The starting design is a 76-residue minibinder that lays its third helix against a rhodanese-like domain-containing protein from Roseobacteraceae.

Target sequence: MSPTEAHQAAQTGDILLVDIRRPDEWQKTGVPLHALTLDLRMQEFVSELQEARASHNQPIAVICARGVRSAKLSRQLEKAGIGPIFDVSEGMLGSRLGPGWLGHGLPVRKVQ

Starting binder: EEEEEEEEEEFLIEMIESLMAQGRENKEKYLEGLKALSIISKKFKSKELYLALLNARIGMIALEDEEEEKEEEENQ

Predicted starting complex, target first:
């Protein structure tokens, strides 16, 4: 899923967009405007993720810094039957696939 | 009985959670513990045990990312 697609779908509530980075990373860049912040290190990560969904079937999109963590996480969630699940593979900072959320100039919010 | 299986599942879940809490300091112990618990857990078809193992695998992703970041900082 591209950053532009993820922004538009999160804005309408069609997906749950989740920034899975650490709090210090959120502070450095902000997070996607409509994203839930959920630290991948959280012991109850899966339970919190499922509770945040608007419905059992709401699609989830995950984003990290450069697509490495989100790719691994999306595969684990798919194997577990948790989905629909999408990977925002460009990340916040960009990857080989593209310039990322920030590089596209998409809106962010500050995390306190 | 079913109560005995539930007590074994709860014990395994507690072991997995304890392993996750300790694994940040020693990735090799974390991997060995997770492998052993995954093998033992195959005889149990419990949603709670499955979720605990899934959370442990997700914790491994985060641990690997942190170790890579620390190594890069030390090399700079």

Along that helix, binder Leu54, Ile58, Ile61 and Ala62 cover a largely hydrophobic patch that includes target Leu40, Phe45, Val46 and Leu73. Binder Asn55 hydrogen-bonds to the target backbone, and acidic residues further along pair with target Arg22, Arg41, Arg69 and Lys72. All structures and effects described here are computed predictions and may not reflect real binding. Each mutant is compared with the parent sequence, meaning the best design so far.

Is L51E a gain, a loss or a wash? A predicted gain, and it is carried forward. Binder Leu51, on the third helix, only grazes target Val46, and the glutamate has no steady partner. Binder Asn55, however, gains a hydrogen bond to the backbone of target Phe45, so the benefit may be indirect.

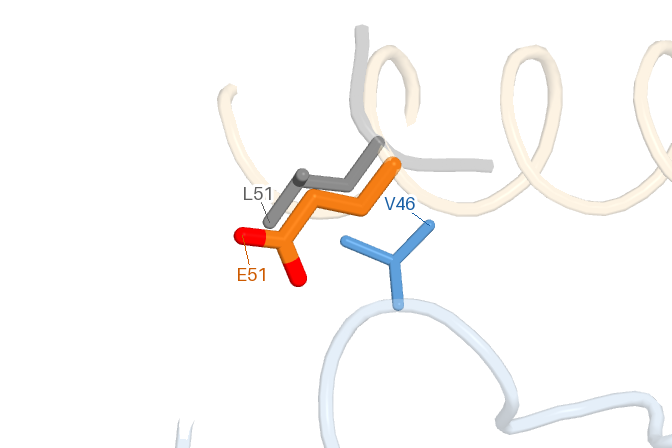
L51E beside target Val46, with the old side chain gray, the new one orange and target residues blue. Here and below, any dashes link polar atoms that lie close in one sampled model; the text counts only contacts that most of the models share.

Is the mutant with N55L and R57S a poorer binder than the parent sequence? Yes, it is predicted to be poorer. Binder Leu55 still touches target Val46 but cannot make asparagine's hydrogen bonds to the target backbone, and binder Met20 loses target Gln43. Binder Ser57 rests against target Gln76, which the arginine only brushed. This pair alone cannot show which mutation is responsible.

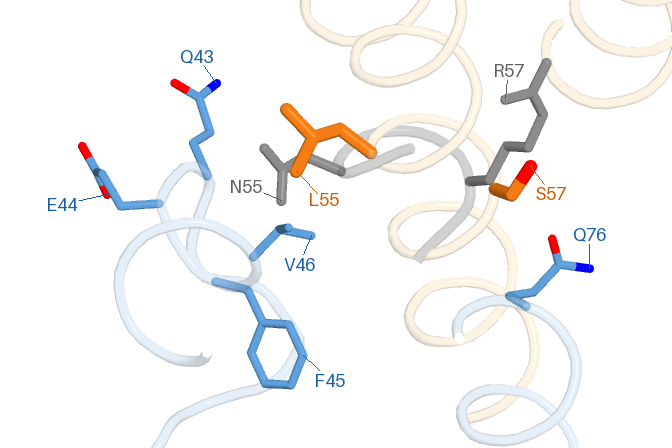
N55L and R57S with target Gln43, Phe45, Val46 and Gln76.

How does A62D alter recognition of the target? Predicted recognition worsens. Binder Ala62 sits against target Leu40, whereas the mutant cannot be placed reliably. A larger, charged group probably suits this nonpolar contact poorly.

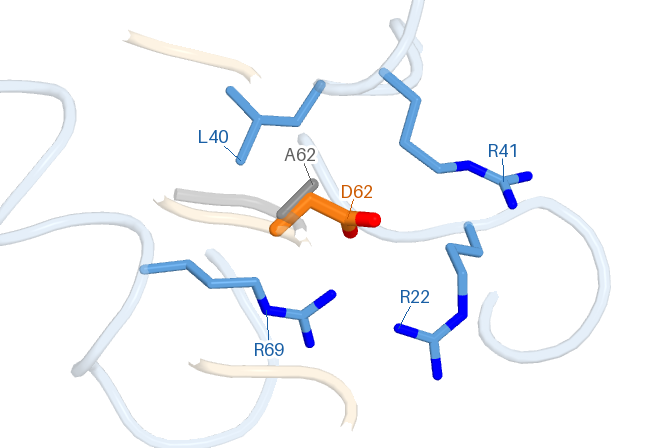
A62D with target Arg22, Leu40, Arg41 and Arg69.

What should R24F with E66K do to target engagement? Weaker engagement is expected. In a binder loop, Phe24 rests on target Arg41, replacing an arginine that faced a like charge. On the third helix, Lys66 gives up the glutamate's salt bridge to the same target residue, a loss that may outweigh any relief.

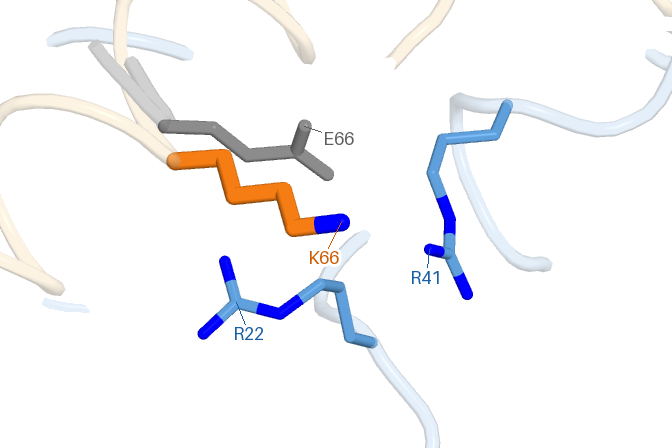
E66K with target Arg22 and Arg41.

Does the design bind worse after I61W? Yes, far worse in the prediction. Binder Ile61 nestles among target Leu40, Arg69, Lys72 and Leu73. With tryptophan no dependable arrangement emerges, suggesting that its rings are too bulky for this space.

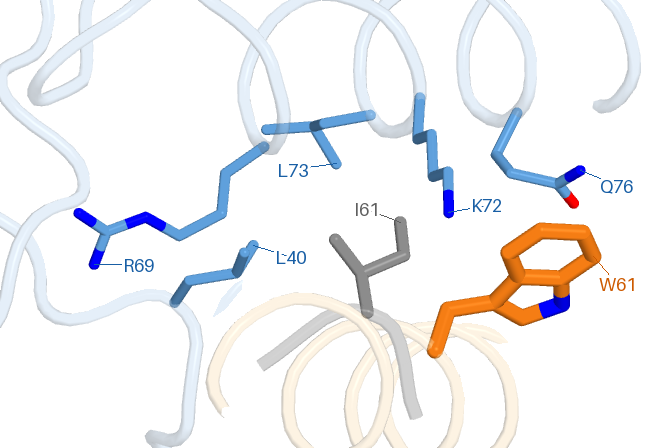
I61W with target Leu40, Arg69, Lys72 and Leu73.

Does N55D disrupt association with the target? Yes, modelled association suffers, and the mutant's placement is uncertain. Binder Asn55 hydrogen-bonds to the backbone of target Gln43, Phe45 and Val46. Aspartate has a similar shape, but its negative charge is probably unwelcome beside backbone carbonyls.

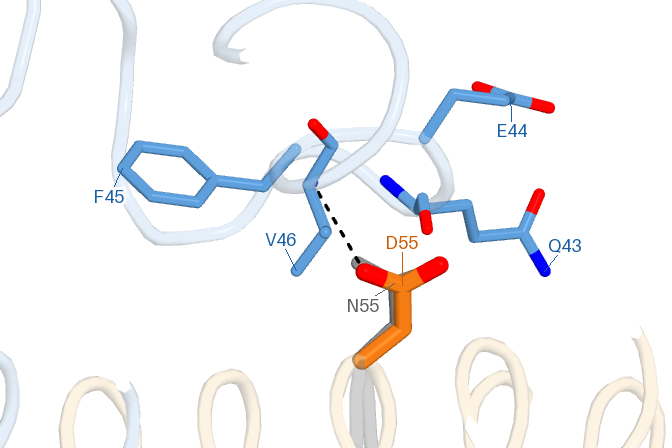
N55D with target Gln43, Glu44, Phe45 and Val46.

Do N55T and E66W add up to a gain, a loss or a wash? A computed loss. Binder Thr55 touches target Gln43 but drops the backbone hydrogen bonds and the contact with target Val46. Binder Trp66 finds nothing to replace the salt bridge to target Arg41. Either change could be costly.

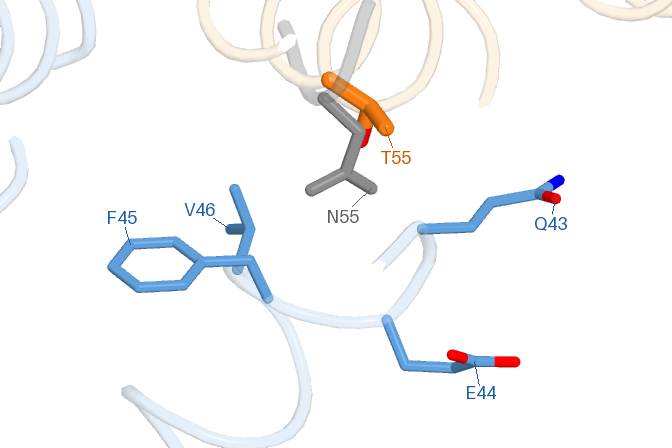
N55T with target Gln43, Glu44, Phe45 and Val46.

Is the mutant carrying A21L and L54V a poorer binder than the parent sequence? Yes, it is expected to be, and how it sits is unclear. Ala21, on the binder's first helix, has no lasting target contact, while binder Leu54 touches target Val46, Gln76 and Ala80. Valine may be too short to span them, though the two mutations are not separated.

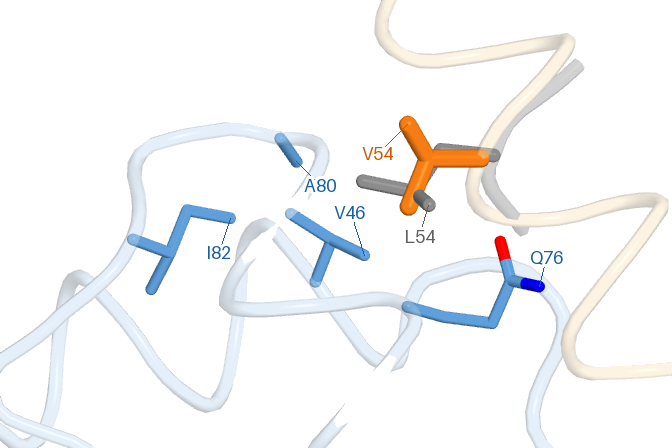
L54V with target Val46, Gln76 and Ala80.

How do I58V and E66M change the way the binder recognises the target? Modelled recognition worsens, with no trustworthy bound position. Valine shortens binder Ile58, which lies against target Leu40, Phe45 and Leu73, and methionine removes the charge that pairs binder Glu66 with target Arg41. Both could contribute.

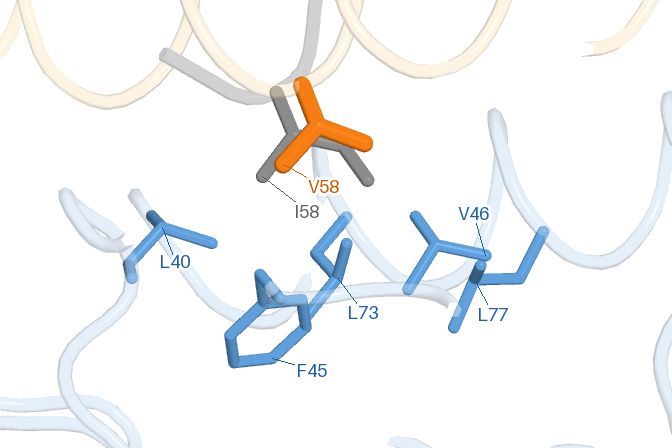
I58V with target Leu40, Phe45 and Leu73.

What is the consequence of N55L alone for engagement? Little change is predicted, and the parent sequence keeps Asn55. Leucine forfeits the backbone hydrogen bonds, and binder Met20 again loses its contact, but nonpolar packing of the leucine against target Gln43 and Val46 may compensate. The earlier loss with N55L and R57S therefore points to R57S, at least in that combination.

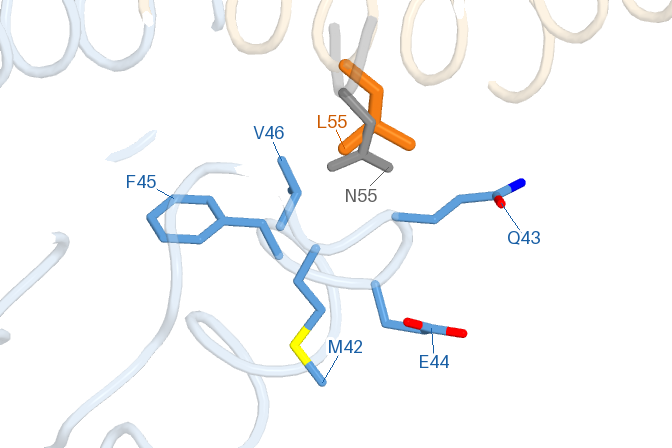
N55L with target Gln43, Glu44, Phe45 and Val46.

Is the binder worse after E64P? Yes, it is predicted to bind far worse. Binder Glu64 forms a salt bridge with target Lys72, and the mutant has no reliable placement. Proline removes the charge and also tends to break helices, so the damage may extend to neighbouring contacts.

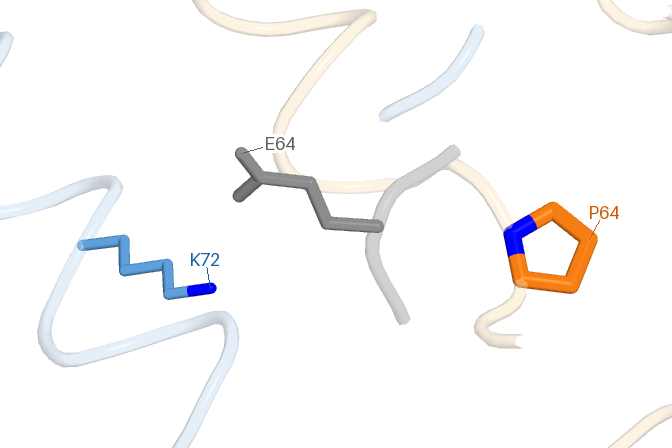
E64P laid onto the parent sequence's pose, with target Lys72.

Do A62S and E68K disrupt association? Yes, severely in the prediction, leaving the bound arrangement unresolved. Serine puts a hydroxyl where binder Ala62 meets target Leu40, echoing the polarity introduced by A62D. Binder Glu68 only skims target Val68, but reversing its charge near a basic surface could also matter.

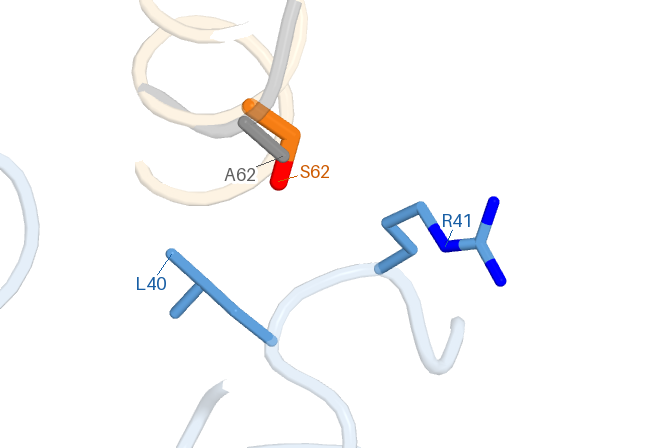
A62S with target Leu40 and Arg41.

A quick check on D65F: gain, loss or wash? A predicted gain, and this mutant becomes the parent sequence. Binder Asp65 forms salt bridges with target Arg22 and Arg69. Phenylalanine gives these up but still lies against Arg69. An aromatic ring can pack well along arginine, and exposed salt bridges often add little because water competes for the charges, which may explain the trade.

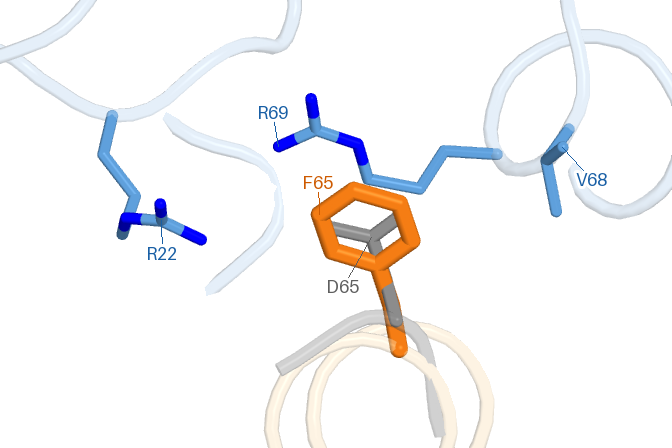
D65F with target Arg22, Val68 and Arg69.

Is the E69Q mutant a poorer binder than the parent sequence? Yes, its computed binding is poorer. Binder Glu69 pairs with target Arg22, despite the like charge of nearby target Glu25. Glutamine holds no steady contact, and binder Ile61 loses touch with target Arg69. This salt bridge seems worth keeping, perhaps especially with binder Asp65 gone.

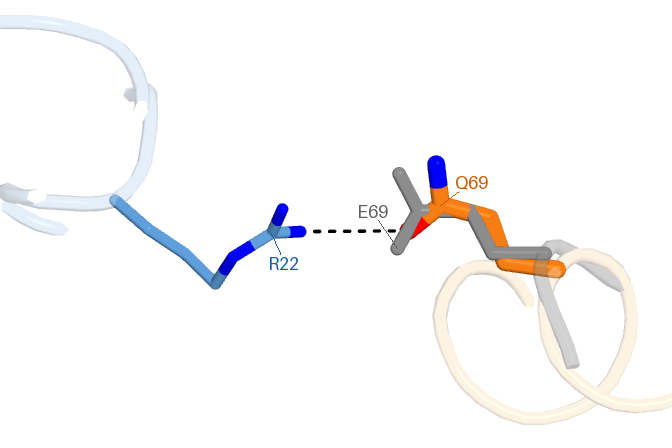
E69Q with target Arg22.

How does L54F affect recognition? It is predicted to become far worse, with no convincing fit to the target. The ring may crowd the space that binder Leu54 fills among target Val46, Gln76 and Ala80. Alongside the mutant containing L54V, this suggests that shape matters here as well as hydrophobicity.

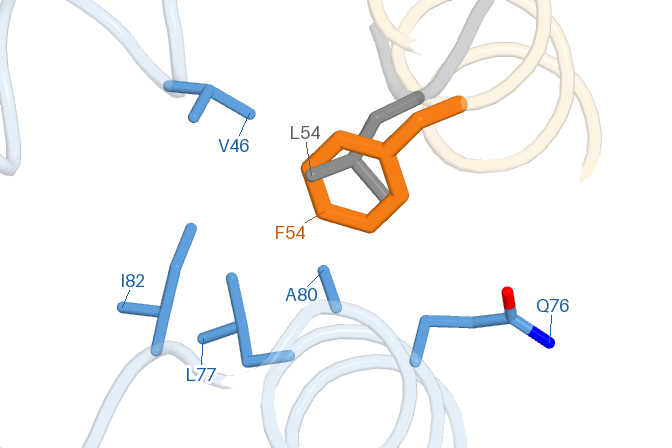
L54F with target Val46, Gln76 and Ala80.

What would you predict for engagement after Y50M and G59M? Stronger engagement is expected, and both mutations are kept. Binder Met50 gives up the tyrosine's contact with target Ala80, while binder Met59 reaches target Arg41 where glycine had no steady contact. That arginine also gains contact with binder Ala62 and loses it with binder Arg24. Added packing and a steadier helix without glycine are plausible reasons, but neither mutation is tested alone.

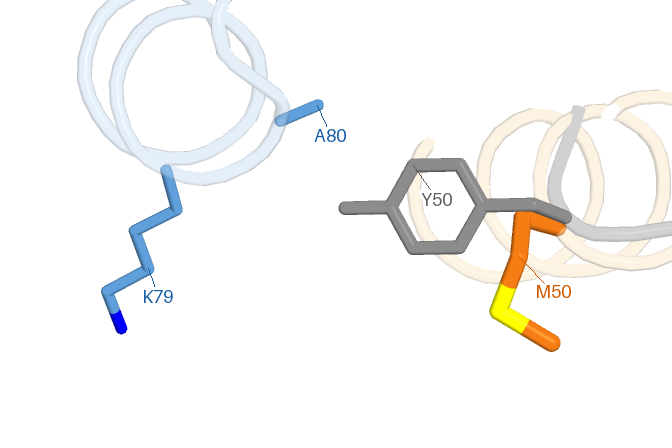
Y50M with target Lys79 and Ala80.

The best design overall carries Y50M, L51E, G59M and D65F. It is predicted to bind far better than the starting design, with a confidently modelled interface.

Final binder: EEEEEEEEEEFLIEMIESLMAQGRENKEKYLEGLKALSIISKKFKSKELMEALLNARIMMIALEFEEEEKEEEENQ

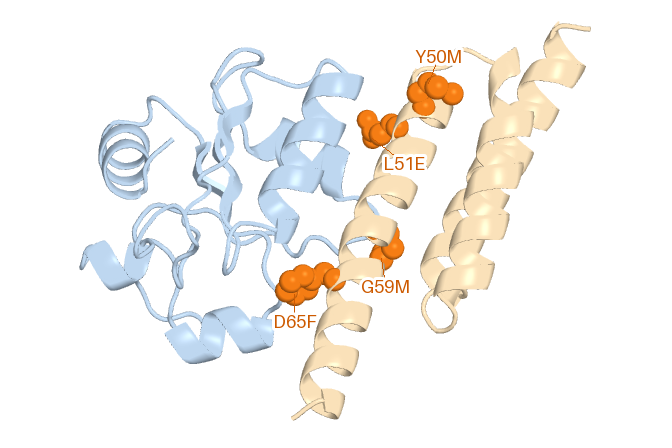
The final complex, with the target pale blue, the binder pale orange and side chains that differ from the start as orange spheres.

Against this target, the predictions favor a helix with a closely fitted nonpolar face. Binder Leu54, Ile58 and Ile61 supply medium-sized aliphatic side chains for the patch around target Leu40, Phe45, Val46 and Leu73, with a small alanine at binder position 62. Position 55 accepts either asparagine, which bonds to the target backbone, or leucine, which packs there. In the best design, binder Met59 lies against target Arg41, and binder Phe65 against target Val68 and Arg69.

Around that face, the predictions favor glutamate over leucine at binder position 51, and keeping binder Glu64, Glu66 and Glu69 to pair with target Lys72, Arg41 and Arg22, respectively. They argue against large aromatic rings at binder positions 54 and 61, aspartate at 55 or 62, proline at 64 and loss of the charge at 69. Valine at 54 or 58, threonine at 55, serine at 57 or 62 and replacement of Glu66 also look unfavorable, although that evidence comes only from paired mutations.